# Mutating a minibinder against a TusA family sulfurtransferase

The target is a sulfurtransferase TusA family protein from Vibrionaceae.

Target sequence: MEPVLLNLTTERCPMALLLAKRAAQSLNVGDKLEIHITDTGARQDIPRYLSNHGFIIDVQLDNRQVLEIIVTKRQ

Starting binder sequence: SMLEYVDSIIRNEGKSPIQAAAEIANGYIDTFREVVKMGTVTKRTLRKFIAEFETGKNEIIRKNGKYAKEIRAIMESAKRTMYEVLKFAPN

Structure prediction before any mutation:
Amino acid sequence: MEPVLLNLTTERCPMALLLAKRAAQSLNVGDKLEIHITDTGARQDIPRYLSNHGFIIDVQLDNRQVLEIIVTKRQ
Amino acid sequence: SMLEYVDSIIRNEGKSPIQAAAEIANGYIDTFREVVKMGTVTKRTLRKFIAEFETGKNEIIRKNGKYAKEIRAIMESAKRTMYEVLKFAPN
Repeated sequence: MEPVLLNLTTERCPMALLLAKRAAQSLNVGDKLEIHITDTGARQDIPRYLSNHGFIIDVQLDNRQVLEIIVTKRQ
Repeated sequence: SMLEYVDSIIRNEGKSPIQAAAEIANGYIDTFREVVKMGTVTKRTLRKFIAEFETGKNEIIRKNGKYAKEIRAIMESAKRTMYEVLKFAPN
């Protein structure tokens, strides 16, 4: 199954975190959510929040312009 | 936008406008608390977030005038909570 894409490249915290949290909470076990983040604060806050709240984070790309992560729900 | 998220909740989850407003307001409160706890966002930026919430509130009330009193009560309560939490954010 291909991941669902959430493009947050035009968003900043707190809105970026709200949207990421809401999308992740909709995941079933086995589903994948791909998130694209540019805002410096959001790049720090979103992975930290999700990993502390039962999600597994897999970094796909991390450069000066963008962070791309895959989020899955822990059983 | 906040109005778009409310409309989506009503349309896709079959909730009343009051229930949708409450769900969004609670989401804002929870996210606001988390961001303040993380300490990465200043008071200035968080005040802009509250201003966006206020704009969204007025749009939601305008679109759902039948429920305006209830929606206003819920969202004003959330705004008060966010201002209390704001006190703990960095300058």

All structures and binding changes described here are computed predictions, not laboratory measurements.

1. Mutating the binder's isoleucine 9 to valine and glutamate 52 to lysine is predicted to destabilize the complex. In the starting design, Ile9 on helix 1 rests against the target's Arg22, and Glu52 on helix 3 forms a salt bridge with the target's Arg12. Valine has less reach, and lysine would bring a positive charge toward an arginine. Either could hurt, but the candidate cannot be placed reliably on the target. The starting design remains the incumbent, the best design so far.

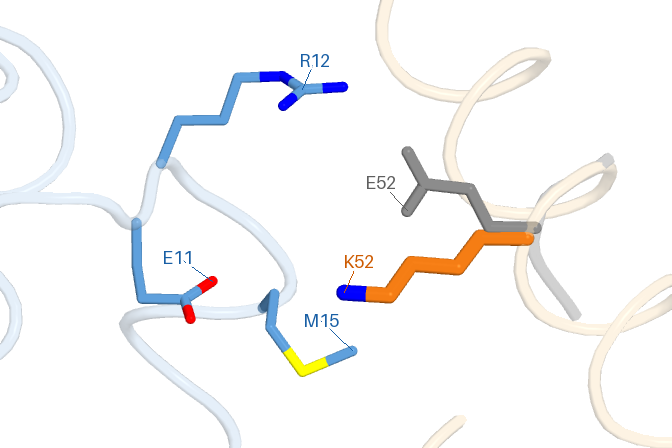
Glutamate 52 to lysine, overlaid on the earlier pose near target Glu11, Arg12 and Met15, with the old side chain gray, the new one orange and target residues blue. These views use one predicted model apiece and draw its polar contacts as dashes; some don't hold up in repeat predictions, and the text doesn't count them.

2. Changing tyrosine 5 to phenylalanine is predicted to be tolerated, with binding about the same. On helix 1, the binder's Tyr5 lies against target Leu19, while Phe5 also reaches target Leu18 and Arg22. The ring seems to be enough here without its hydroxyl. The added contacts bring no clear gain, so the incumbent keeps tyrosine.

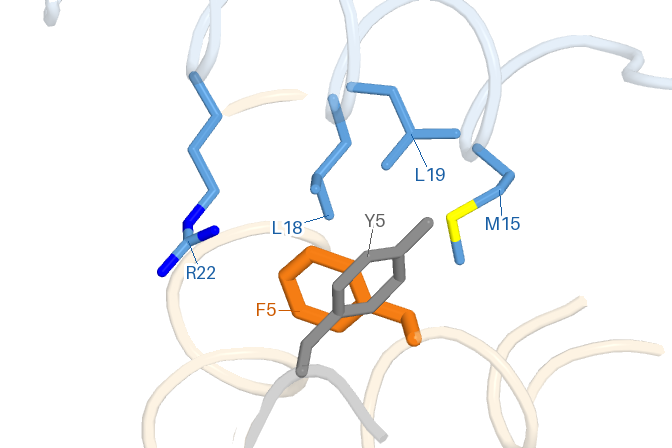
Tyrosine 5 to phenylalanine, beside target Met15, Leu18, Leu19 and Arg22.

3. With glutamate 23 to arginine and threonine 31 to valine, both on helix 2, the candidate is predicted to bind more weakly. The incumbent's Glu23 pairs with target Arg22, and its Thr31 nestles among target Pro14, Leu17 and Leu18. Arginine could turn an attraction into a repulsion, while valine keeps threonine's shape but lacks its hydroxyl. With no dependable structure of the complex, and neither mutation tried alone, the cause stays open. Both are dropped.

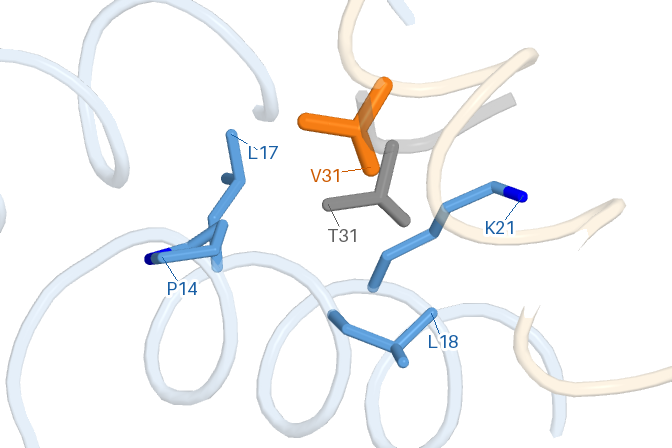
Threonine 31 to valine, among target Pro14, Leu17, Leu18 and Lys21.

4. Glutamate 52 to glutamine is computed to be favorable. The binder gives up its salt bridge to target Arg12, and the neutral Gln52 only grazes target Arg12, Cys13 and Pro14. Elsewhere, the binder's Tyr5 picks up target Met15, and its Tyr28 shifts from target Leu18 to Pro14, although its Glu4 ends up near the similarly charged target Glu11. These contacts do not clearly explain the gain, but they suggest that the salt bridge is dispensable. This candidate becomes the incumbent.

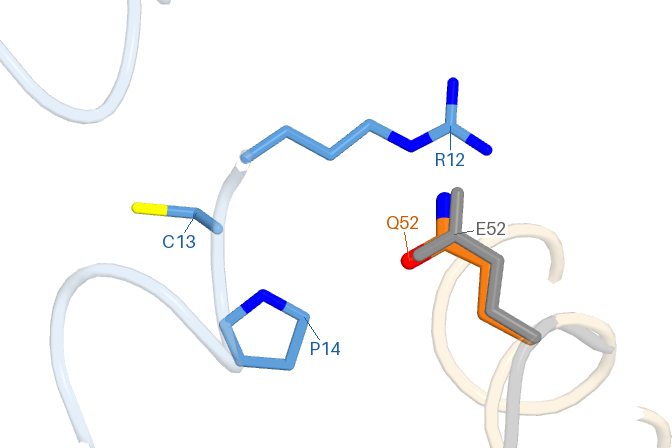
Glutamate 52 to glutamine near target Arg12, Cys13 and Pro14, with the old binder overlaid on the new pose.

5. Swapping methionine 38 to lysine is predicted to be severely damaging. From helix 2, the binder's Met38 lies against target Asp45 and Tyr49. Lysine might look like a good partner for the aspartate, yet no trustworthy bound arrangement emerges. One possible reason is that stripping water from a charged amine costs more than the pairing returns. Methionine stays.

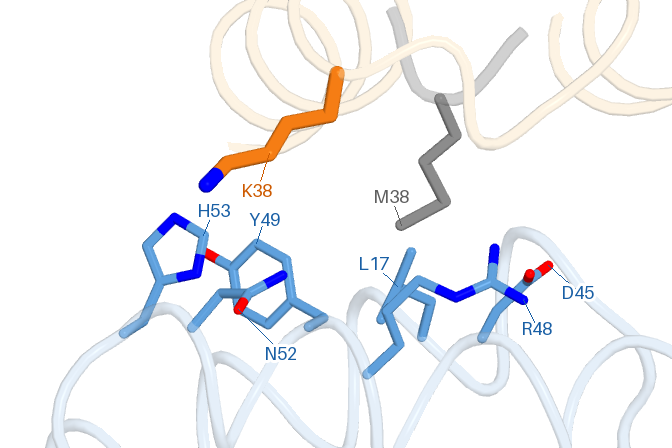
Methionine 38 to lysine, with target residues including Asp45, Arg48 and Tyr49.

6. A candidate carrying glutamate 13 to tryptophan and glycine 27 to tyrosine is predicted to bind much more weakly. The binder's Glu13, on helix 1, makes a salt bridge to target Arg22 that tryptophan cannot reproduce. Its Gly27, on helix 2, just brushes target Leu18, and a large ring may not fit there. The candidate's position on the target is too uncertain to separate these explanations, and neither mutation is kept.

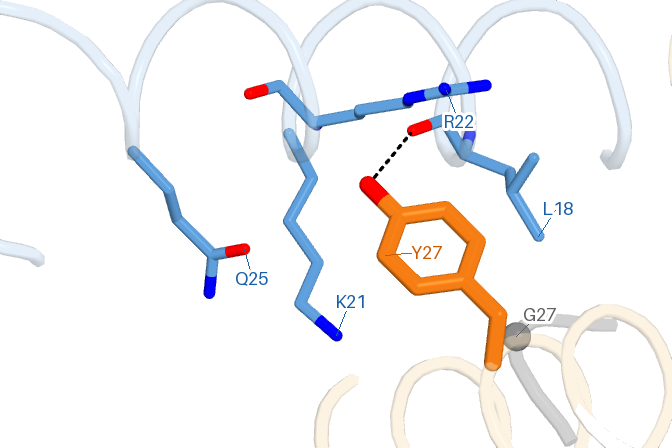
Glycine 27 to tyrosine, facing target Leu18, Lys21, Arg22 and Gln25.

7. Mutating the binder's phenylalanine 49 to tyrosine is predicted to stabilize the complex greatly. Both rings sit on helix 3 and press against target Cys13 and Pro14, and the added hydroxyl shows no hydrogen bond to the target. The differences appear elsewhere: the binder's Met38 now reaches target Arg48, and its loop residue Thr40 regains the packing and hydrogen bond with target Asp45 seen in the starting design. The benefit may therefore be indirect, through how the binder sits. This is the new incumbent.

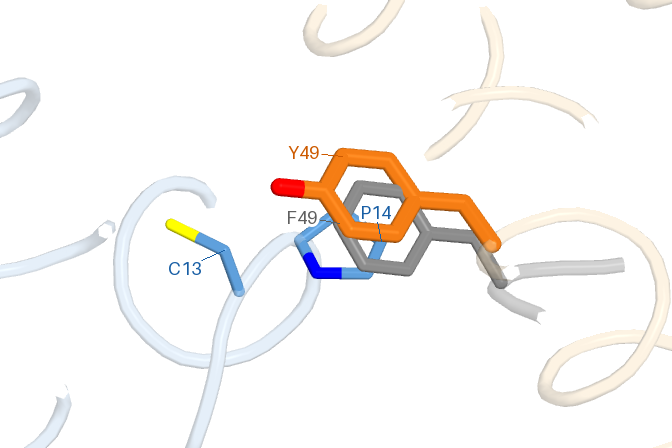
Phenylalanine 49 to tyrosine, against target Cys13 and Pro14.

8. At the same binder position, tyrosine 49 to aspartate is computed to be strongly unfavorable. Asp49 forms a salt bridge with target Arg12 and still touches target Pro14, but it leaves target Cys13. The binder's Thr40 also stops packing against target Asp45 and Arg48. A charge pair appears to be a poor substitute for an aromatic ring over this largely nonpolar patch, so tyrosine is retained.

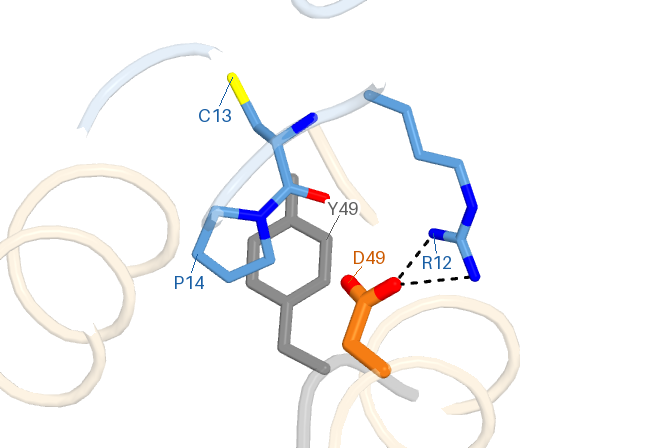
Tyrosine 49 to aspartate, near target Arg12, Cys13 and Pro14.

9. Methionine 2 to tryptophan is predicted to be highly damaging. Near the beginning of helix 1, the binder's Met2 makes only glancing contact with target Met15. A bigger side chain could in principle extend that contact, but the candidate has no reliable binding mode. The rigid indole may fail to fit where flexible methionine does. The incumbent stands.

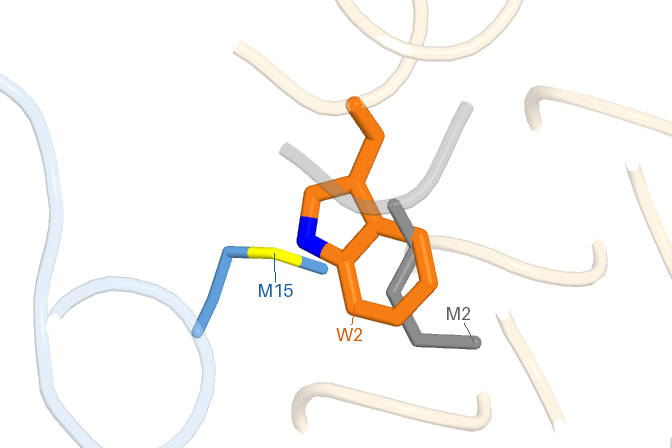
Methionine 2 to tryptophan, next to target Met15.

10. Shortening glutamate 34 to aspartate is computed to be roughly neutral. On helix 2, the binder's Glu34 leans on the target's Tyr49. Asp34 keeps that contact and adds a salt bridge to target Lys21, while the binder's Gln52 gains hydrogen bonds to target Arg12 and the Cys13 backbone. Its Thr40, however, loses packing against target Asp45, which may offset the gains. The incumbent is unchanged.

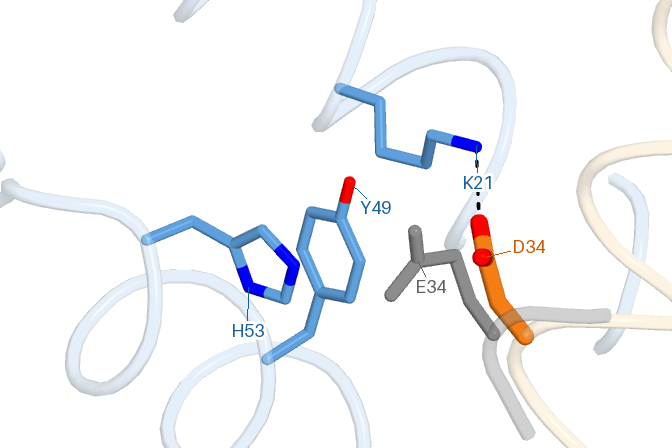
Glutamate 34 to aspartate, with target Lys21, Tyr49 and His53.

11. With methionine 38 to phenylalanine, the binder is predicted to bind far more weakly. Its Met38 spans target Asp45, Arg48 and Tyr49, whereas Phe38 holds on to Arg48 alone. The binder's nearby Thr40 also loses its packing with target Asp45 and Arg48. Being hydrophobic is apparently not enough, and the site may need a slender, flexible chain. The mutation is discarded.

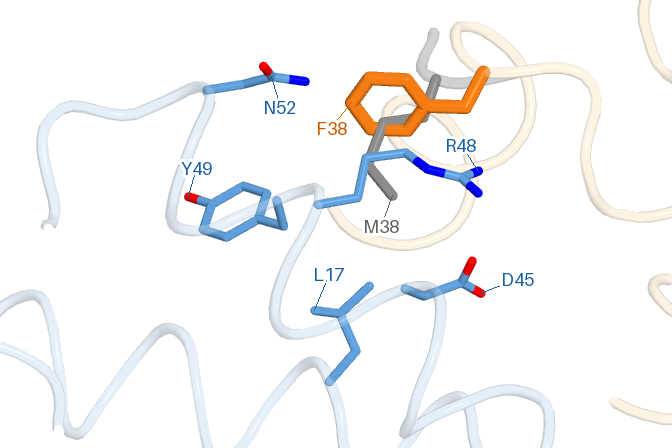
Methionine 38 to phenylalanine, beside target Leu17, Asp45, Arg48, Tyr49 and Asn52.

12. Changing tyrosine 5 to lysine is predicted to destabilize the complex severely. In the incumbent, Tyr5 covers target Met15, Leu19 and Arg22 and hydrogen bonds to that arginine. The lysine candidate cannot be positioned with confidence. Since phenylalanine is tolerated in candidate 2, the likely problem is the missing ring or a positive charge near the arginine, more than the missing hydroxyl. Tyrosine stays.

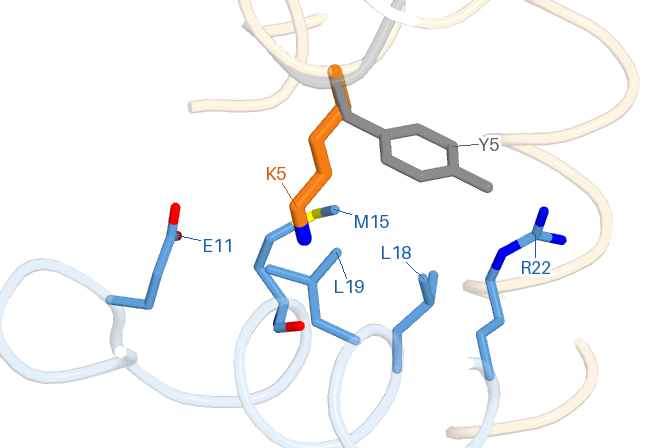
Tyrosine 5 to lysine, overlaid on the earlier pose near target Glu11, Met15, Leu18, Leu19 and Arg22.

13. Isoleucine 24 to asparagine is computed to be very unfavorable. The binder's Ile24, on helix 2, sits against target Met15, while Asn24 merely skims target Met15 and Leu18. The binder's Thr40 also loses its hold on target Asp45 and Arg48. A polar amide probably suits these greasy neighbors poorly, and the effect seems to spread across the interface. The candidate is set aside.

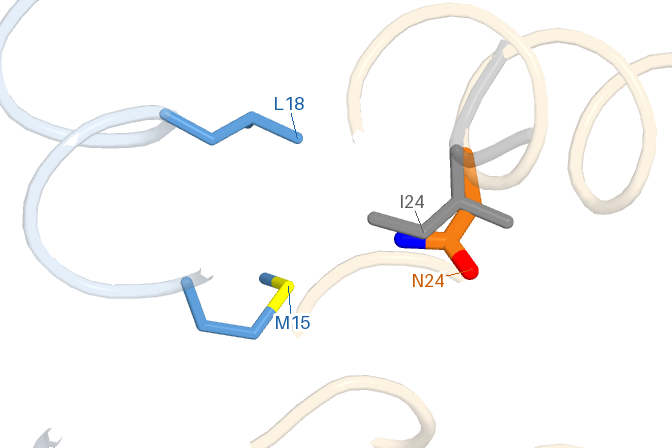
Isoleucine 24 to asparagine, near target Met15 and Leu18.

14. Combining isoleucine 24 to valine with glutamate 34 to aspartate gives a candidate predicted to bind more tightly. The binder's Val24 gives up isoleucine's packing against target Met15 and lightly touches target Leu18. Its Asp34 again bridges to target Lys21 while staying against target Tyr49. As in candidate 10, the binder's Thr31 gains target Leu18, and its Gln52 hydrogen bonds to target Arg12 and the Cys13 backbone, but this time its Thr40 loses no packing. Aspartate alone makes little difference and valine is untested alone, so the credit goes to the pair. Both enter the new incumbent.

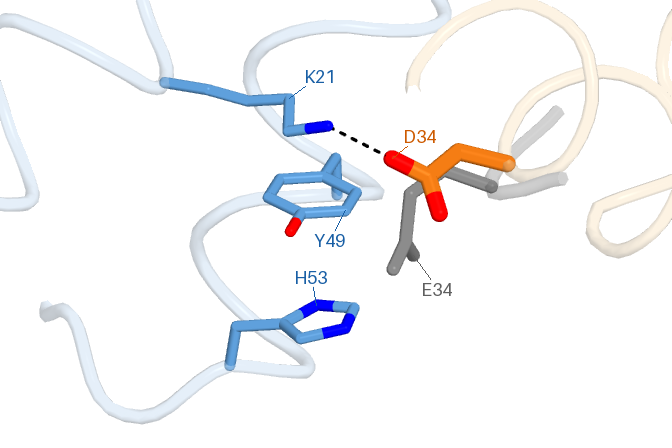
Glutamate 34 to aspartate, shown beside target Lys21, Tyr49 and His53.

15. Mutating methionine 38 to tyrosine is predicted to be very damaging. Like phenylalanine, the binder's Tyr38 retains target Arg48 but loses target Asp45 and Tyr49. Farther away, the binder's Met2 and Tyr28 come off target Met15, and its Thr31 comes off target Leu18. This supports the idea that a rigid ring fits the site badly. The incumbent keeps methionine.

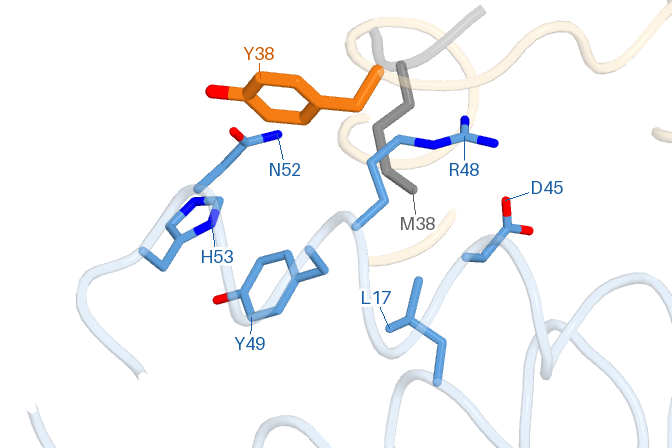
Methionine 38 to tyrosine, with target residues including Asp45, Arg48 and Tyr49.

16. Together, valine 24 to alanine and aspartate 30 to asparagine are computed to be unfavorable. Both before and after, these helix 2 positions make only faint contact, binder residue 24 with target Leu18 and binder residue 30 with target Lys21. The binder's Thr40 loses its packing against target Gln44 and its hydrogen bond to target Asp45. Less nonpolar bulk or a weaker pull on the lysine could contribute, but the local contacts do not settle it. Neither mutation is carried forward.

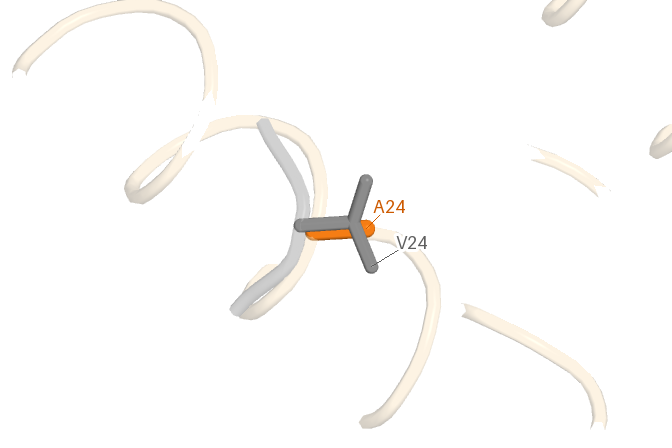
Valine 24 to alanine, with no target residue close enough to be drawn.

17. Threonine 31 to tyrosine is predicted to destabilize the complex greatly. The incumbent's Thr31 fits among target Pro14, Leu17 and Leu18 and hydrogen bonds to target Lys21. Tyr31 instead touches target Cys13, Pro14 and Leu17 and hydrogen bonds to target Asp45. Meanwhile, the binder's Asp34 loses target Lys21 and Tyr49, and its Met38 loses target Asp45. The large ring seems to make its contacts at its neighbors' expense, and the incumbent holds.

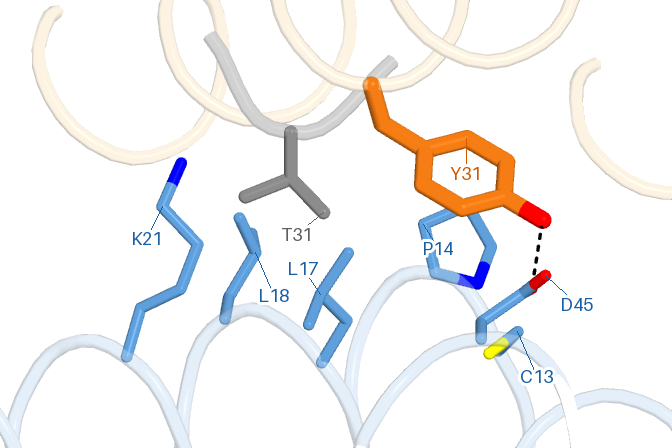
Threonine 31 to tyrosine, among target Cys13, Pro14, Leu17, Leu18, Lys21 and Asp45.

The best design overall is candidate 14, which carries isoleucine 24 to valine, glutamate 34 to aspartate, phenylalanine 49 to tyrosine and glutamate 52 to glutamine. It is predicted to bind much more tightly than the starting design, and its interface is modelled with confidence.

Final binder sequence: SMLEYVDSIIRNEGKSPIQAAAEVANGYIDTFRDVVKMGTVTKRTLRKYIAQFETGKNEIIRKNGKYAKEIRAIMESAKRTMYEVLKFAPN

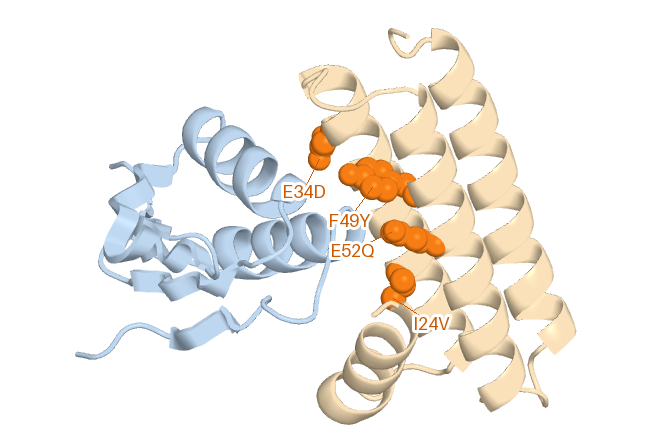
The whole final complex, with the target pale blue, the binder pale orange and the side chains that differ from the start as orange spheres.

For this target, the predictions favor a binder that covers the nonpolar surface running from target Cys13 to Leu19 with well-fitted side chains. Binder position 5 suits an aromatic ring, either tyrosine or phenylalanine, while position 49 clearly prefers tyrosine. The binder's Met2 and Tyr28 add packing around target Met15, and its compact Thr31 fits beside target Pro14, Leu17 and Leu18. Binder position 24 appears to want a branched nonpolar residue.

Around target Asp45, Arg48 and Tyr49, the predictions favor flexible methionine at binder position 38, supported by Thr40, whose contacts fade in several poorer candidates. Among the binder's polar residues, they favor neutral Gln52 beside target Arg12, and Asp34 facing target Lys21 when accompanied by Val24.

The predictions argue against large rings at binder positions 2, 31 and 38, against lysine at 5 or 38, against aspartate at 49 and against asparagine at 24. In these models, a new salt bridge or hydrogen bond does not pay when it comes at the cost of the surrounding packing.